The target is an NlpC/P60 domain-containing protein from the Microgenomates group.

Target sequence: MSREVLEEITSLFSGVKYDFNSGPLIERAEHIFEVGLNCQLLAHIALEELGYGLPKDMRSKELYEDTDFTFPIDPEVDGWRPGDILFTYQRPDNFDPKFLHMSVCIAVEAGAPHFLHALKFKDSERDAVTVWQLEDFERSNVHEHIISAKRVR

Starting minibinder sequence: ESTIRLNFGSEERREIYEEQKARLNALLAAEGVPPVSDDDFAVYFIIFVASRAAAGYPSFDEDPAWARRELERFIDAVAKVLVRHARQ

The two are predicted to dock like this:
Amino acid sequence: MSREVLEEITSLFSGVKYDFNSGPLIERAEHIFEVGLNCQLLAHIALEELGYGLPKDMRSKELYEDTDFTFPIDPEVDGWRPGDILFTYQRPDNFDPKFLHMSVCIAVEAGAPHFLHALKFKDSERDAVTVWQLEDFERSNVHEHIISAKRVR
Amino acid sequence: ESTIRLNFGSEERREIYEEQKARLNALLAAEGVPPVSDDDFAVYFIIFVASRAAAGYPSFDEDPAWARRELERFIDAVAKVLVRHARQ
């Protein structure tokens, strides 16, 4: 699966707007319209499709701090697997786990993990759903700080 | 090197999944393009399901006929992408 093909397939949803208030999901935070909240929902959906049902009330903070359903991994030692969770952050100097961004590894190709996540750039109608590799996070000015990686038990 | 094992939750969802994989591969075969791997198709399916859910669209369980039609449209588009790239 080439990077160019995957990018083109995700772009088929280019008209899908990131919307904190759309859909039947009533558990969304009422006052916080963060990329992290929609990334949390997308992560749960992706994990469920991969066979990993986690309690839906576990948001970024709860999953980051969890030791019951997940355990931390060191990807350089343990490698990546589909279902692994990546936590990233824009500003590590003001760290608050409630605002961690979540991405889910959905594929590993020749050792390169691919992460499904939801993003909204300010003043942009770009796709909310995209697939990034690690270098995309490092080149990003939004989520360039990798905080933690976790695996579902 | 990855193996993706999906949770369908129902036989109907599994049947729709396998039907659309076979349909994609038939579209590719008509253009002389090799079939997609099981892992690649699983990735395309996850992208579809996750993108629709993130936009608040009904799930397969909530409106199966509509979700099936949207999946068919998506698979048609995926086939065009794959054929174009195979011919470059």

All structures and binding effects described here come from computation, not from measurement.

What happens when binder Ser2 changes to Asp? The predicted effect is neutral, so the starting design remains the reference, the best design so far. Ser2 sits in a loop against target Val108, whereas Asp finds no steady partner, which suggests that this contact matters little.

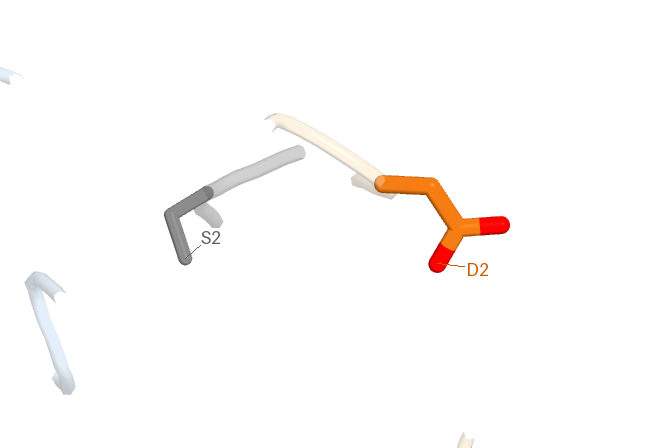
Ser2 to Asp, with the old side chain gray and the new one orange; target residues, blue in close-ups, are too distant to appear here. These views use one predicted model apiece and draw its polar contacts as dashes; the text counts only contacts that most of the models share.

How does Ser51 to Lys, in the binder's second helix, fare? It is predicted to boost binding, and the mutant becomes the reference. Serine touches target Phe13 and Val129. Lysine keeps the Val129 contact, forms a salt bridge with target Asp127 and hydrogen-bonds to the backbone of target Thr10 and Leu12. Its reach and positive charge probably outweigh the contacts lost by binder Ile47 and Ala50.

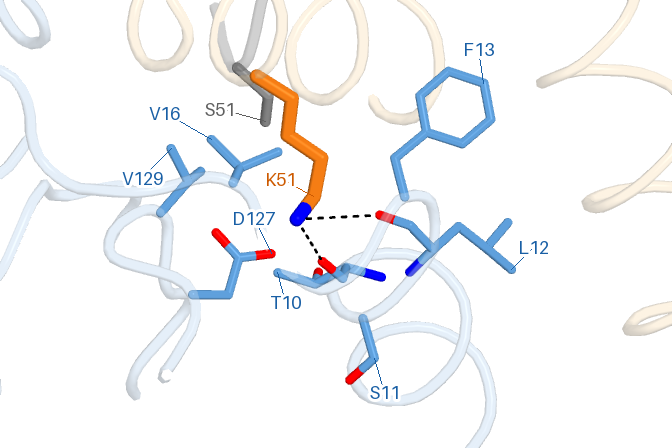
Ser51 to Lys, with target Thr10, Leu12, Phe13, Asp127 and Val129.

What about Val43 to Leu together with Lys51 to Gln in that helix? This mutant ranks far worse and is dropped. The larger leucine adds contacts with target Leu6 and Ala107, but neutral glutamine gives up the salt bridge to target Asp127. The lost charge is a plausible cause, though this pair cannot separate the two changes.

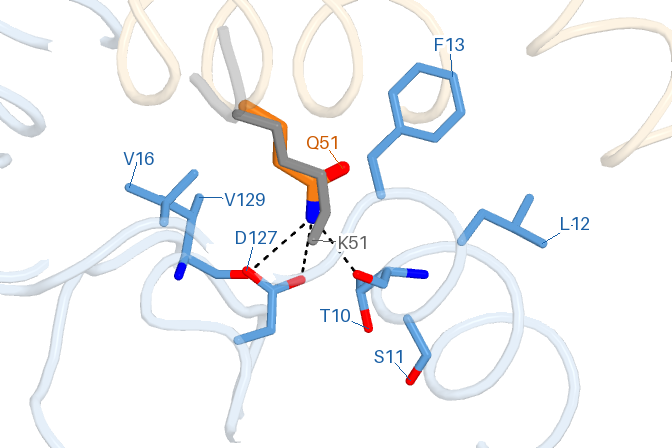
Lys51 to Gln, with target Thr10, Leu12, Asp127 and Val129.

In the binder's third helix, what comes of pairing Arg73 to Leu with Leu82 to Ile? The predicted effect is negative, so neither is kept. Arg73 rests against target Phe13, a contact the shorter leucine does not hold. Binder Leu82 only grazes target Val5 and Ile9, and isoleucine grazes just Val5. Either change could be responsible.

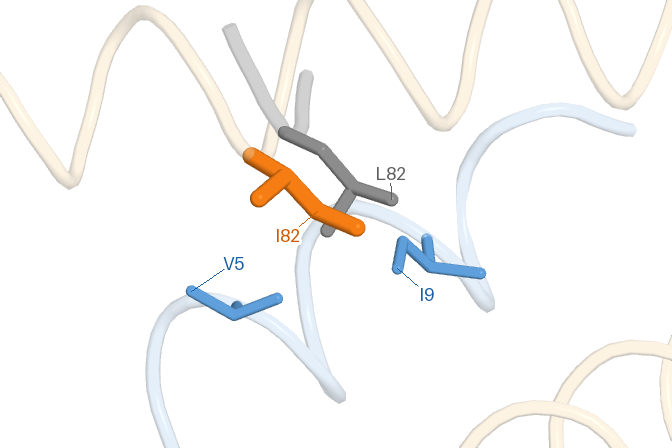
Leu82 to Ile, with target Val5 and Ile9.

Does Glu72 to Asp, also in the third helix, make a difference? It is expected to hurt, and Glu72 stays. The change shortens the side chain while keeping its charge. Neither version touches the target steadily, so the contacts do not explain the result.

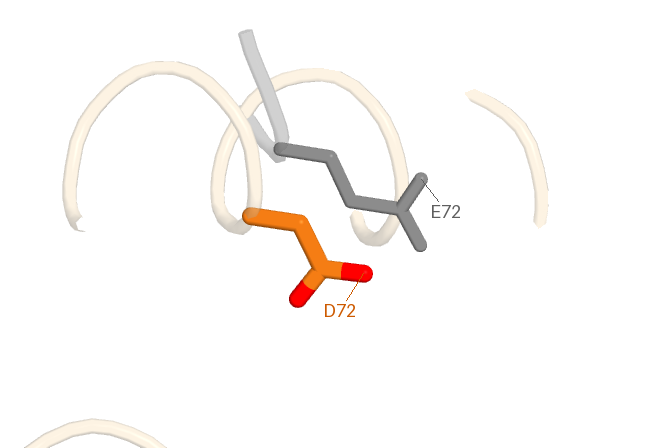
Glu72 to Asp, with no target residue near enough to draw.

What does Ile46 to Leu do in the binder's second helix? The mutant is predicted to bind more tightly and takes over as the reference. Isoleucine leans on target Leu50, while leucine lies against target Glu49 and Ile106, and binder Ala50 gains contact with target Leu116. The two side chains are equal in size, so the benefit probably comes from shape: leucine branches one carbon farther from the backbone.

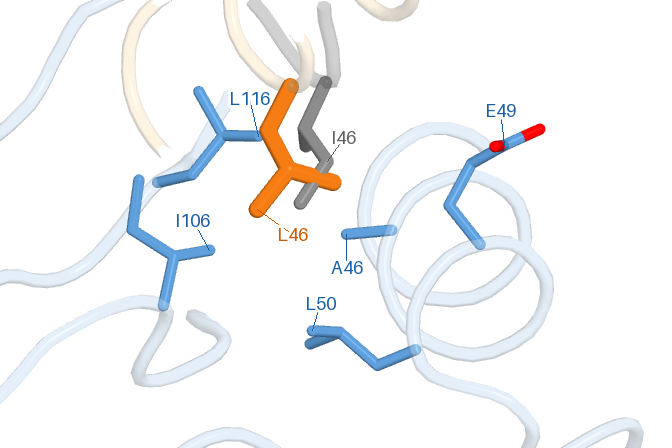
Ile46 to Leu, with target Glu49, Leu50, Ile106 and Leu116.

And Ala54 to Leu, in the binder loop after that helix? This change is predicted to diminish binding and is set aside. Alanine only brushes the target, whereas leucine settles against target Leu41, Leu42 and Val129. However, binder Phe48 and Arg52 lose target Phe13, and binder Ala50 loses target Leu116. The added bulk may make its own contacts at the expense of the helix's fit.

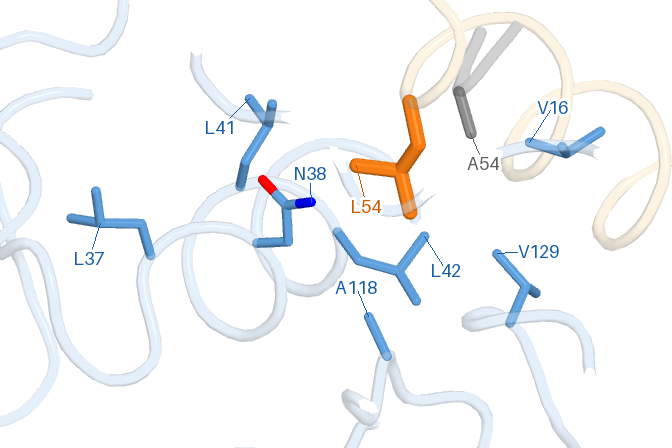
Ala54 to Leu, with target Val16, Leu41, Leu42 and Val129.

How does the binder respond to Glu70 to Asp in its third helix? It ranks worse, leaving the reference unchanged. Glutamate just reaches target Phe13, and the shorter aspartate has no steady contact. Binder Lys51 also trades its hydrogen bond to the backbone of target Leu12 for one to Val129. These small shifts offer no firm explanation.

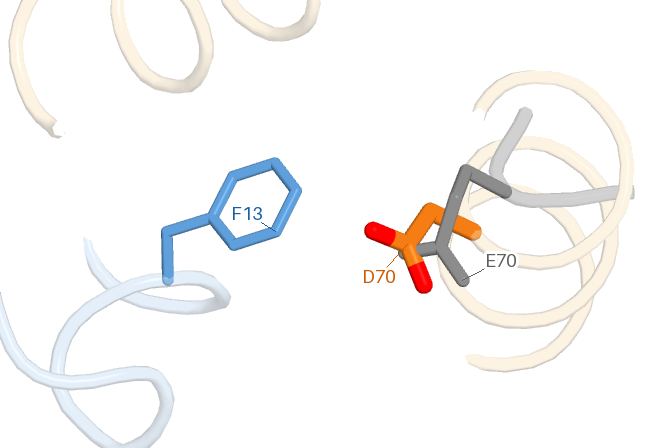
Glu70 to Asp, with target Phe13.

What if binder Lys51 changes to Glu, reversing its charge? Binding is predicted to be weaker, so lysine stays. Glutamate still touches target Phe13 and Val129, but it cannot donate hydrogen bonds to the backbone of target Thr10 and Leu12 or form a salt bridge with Asp127. This suggests that lysine's value lies largely in its charged tip.

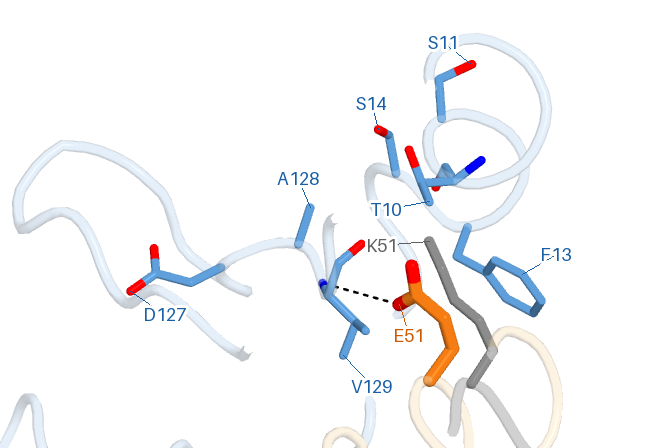
Lys51 to Glu, with target Thr10, Phe13, Asp127 and Val129.

What follows from Glu11 to Asp in the binder's first helix, combined with Lys80 to Pro in its third? The predicted effect is positive, and both changes enter the reference. Neither position contacts the target steadily before or after, so the contacts leave the gain unexplained, and neither change can claim it alone. Proline usually strains or bends a helix, which makes this a poor basis for a general rule.

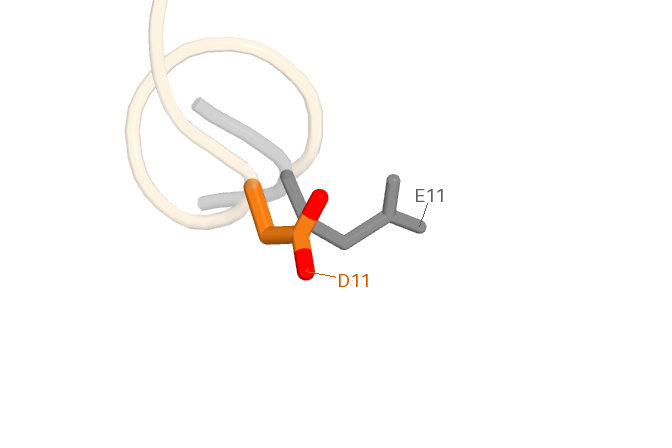
Glu11 to Asp, with no target residue within drawing range.

How about Ala50 to Lys in the binder's second helix? It is expected to hurt badly and is discarded. Alanine's methyl group nestles among target Leu42, Leu116 and Val129. A long, charged side chain probably cannot fit this hydrophobic spot, but the mutant's modelled placement is too uncertain to say what lysine touches.

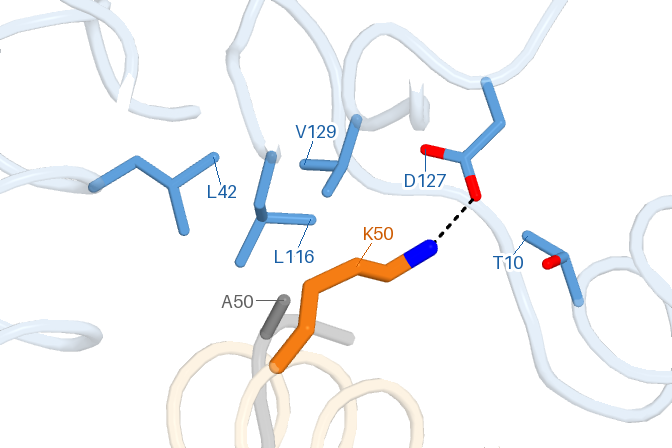
Ala50 to Lys, with target Leu42, Leu116 and Val129.

What happens if binder Leu46 goes back to Ile? The mutant ranks far worse, and leucine is retained. Isoleucine returns to target Leu50 and gives up Glu49 and Ile106, while neighbouring binder Ile47 loses target Val131. This agrees with the earlier comparison, again suggesting that the position of the branch matters here.

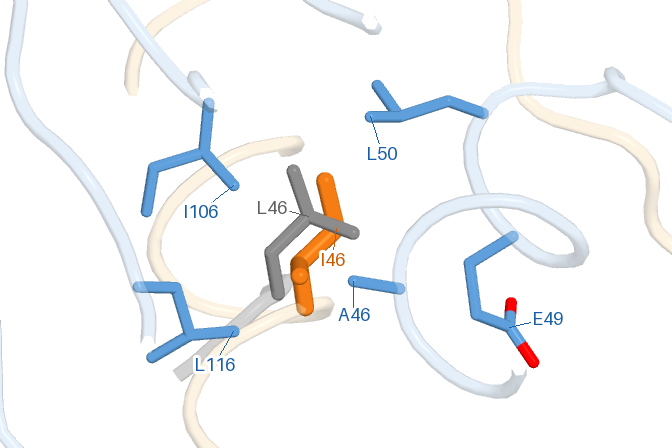
Leu46 to Ile, with target Glu49, Leu50 and Ile106.

What does binder Lys51 to Gln do on its own? It is predicted to diminish binding and is not adopted. Glutamine keeps the hydrogen bond to the backbone of target Thr10 and the contact with Val129, but loses target Leu12, Phe13 and Asp127. Serine, glutamate and glutamine all rank below lysine, consistent with a preference for a positive charge near target Asp127.

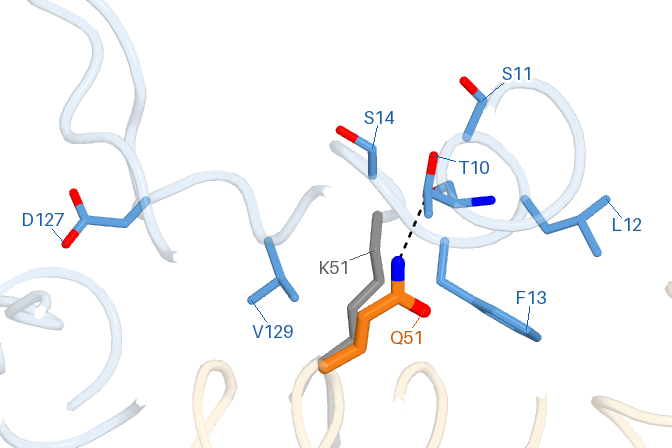
Lys51 to Gln, with target Thr10, Leu12, Phe13, Asp127 and Val129.

Where does Phe74 to Leu, in the binder's third helix, land? The predicted effect is strongly negative, so phenylalanine stays. Its ring lies against target Leu12 and Phe13, while leucine holds only Phe13. Both side chains are hydrophobic, but the broad aromatic ring seems to cover this patch better.

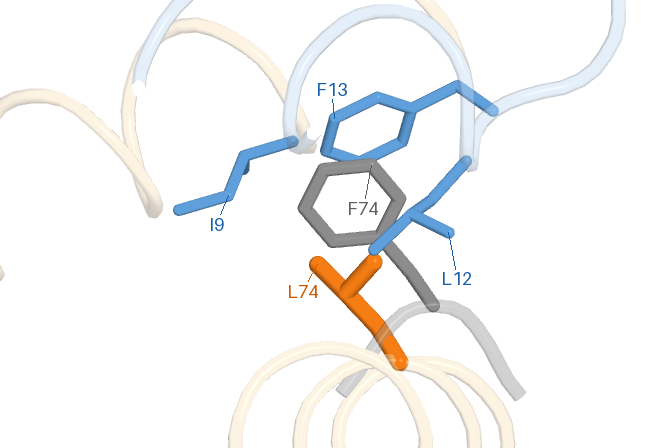
Phe74 to Leu, with target Ile9, Leu12 and Phe13.

Next door on the binder, what is the effect of Arg73 to Met? The mutant is predicted to bind much more weakly, and the reference stands. Like leucine before it, methionine lacks arginine's steady contact with target Phe13. Arginine's flat, positive end can interact favorably with an aromatic ring, which may be what both replacements miss.

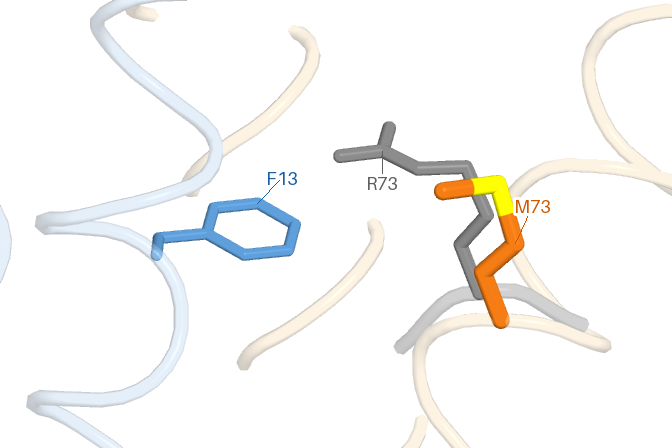
Arg73 to Met, with target Phe13.

What about Arg13 to Glu in the binder's first helix? This change is expected to hurt a great deal and is left out. Arginine forms a salt bridge with target Glu49, whereas glutamate puts a negative charge beside it. Turning attraction into repulsion is the likely cause.

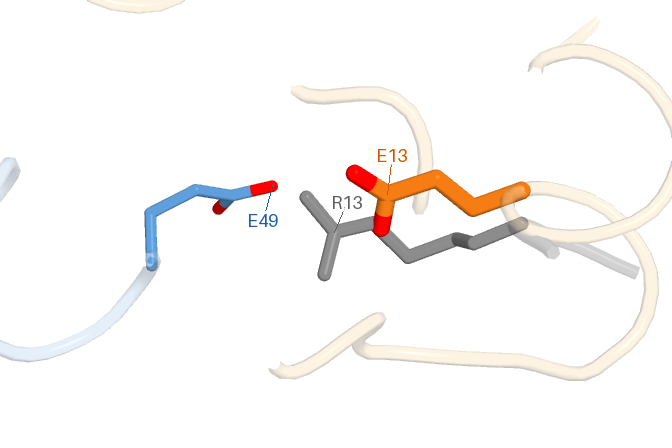
Arg13 to Glu, with target Glu49.

The best design overall carries Glu11 to Asp, Ile46 to Leu, Ser51 to Lys and Lys80 to Pro. It ranks far better than the start, and its interface is predicted with confidence.

Final sequence: ESTIRLNFGSDERREIYEEQKARLNALLAAEGVPPVSDDDFAVYFLIFVAKRAAAGYPSFDEDPAWARRELERFIDAVAPVLVRHARQ

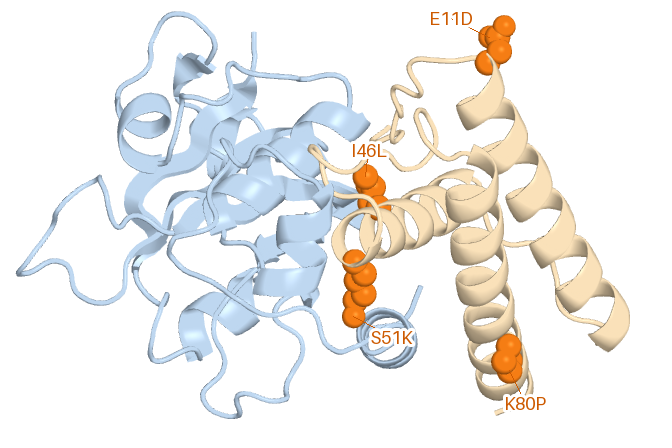
The whole final complex, with the target pale blue, the binder pale orange and side chains that differ from the start as orange spheres.

For this target, the predictions favor a binder whose second helix fits closely against a mostly hydrophobic surface. That means leucine at binder position 46, against target Glu49 and Ile106, and a small alanine at 50, among target Leu42, Leu116 and Val129. At binder position 51 they favor lysine, which reaches both target Asp127 and the backbone of Thr10 and Leu12. On the binder's other helices, they favor an aromatic ring at 74 and arginine at 73, both against target Phe13, and arginine at 13 opposite target Glu49.

The predictions argue against reversing the charge at binder positions 13 or 51, neutralizing 51, putting isoleucine at 46, or replacing 73 or 74 with a smaller hydrophobic side chain. They also disfavor aspartate at 70 and 72, for unclear reasons, and added bulk at 50 or 54, even where it brings new contacts.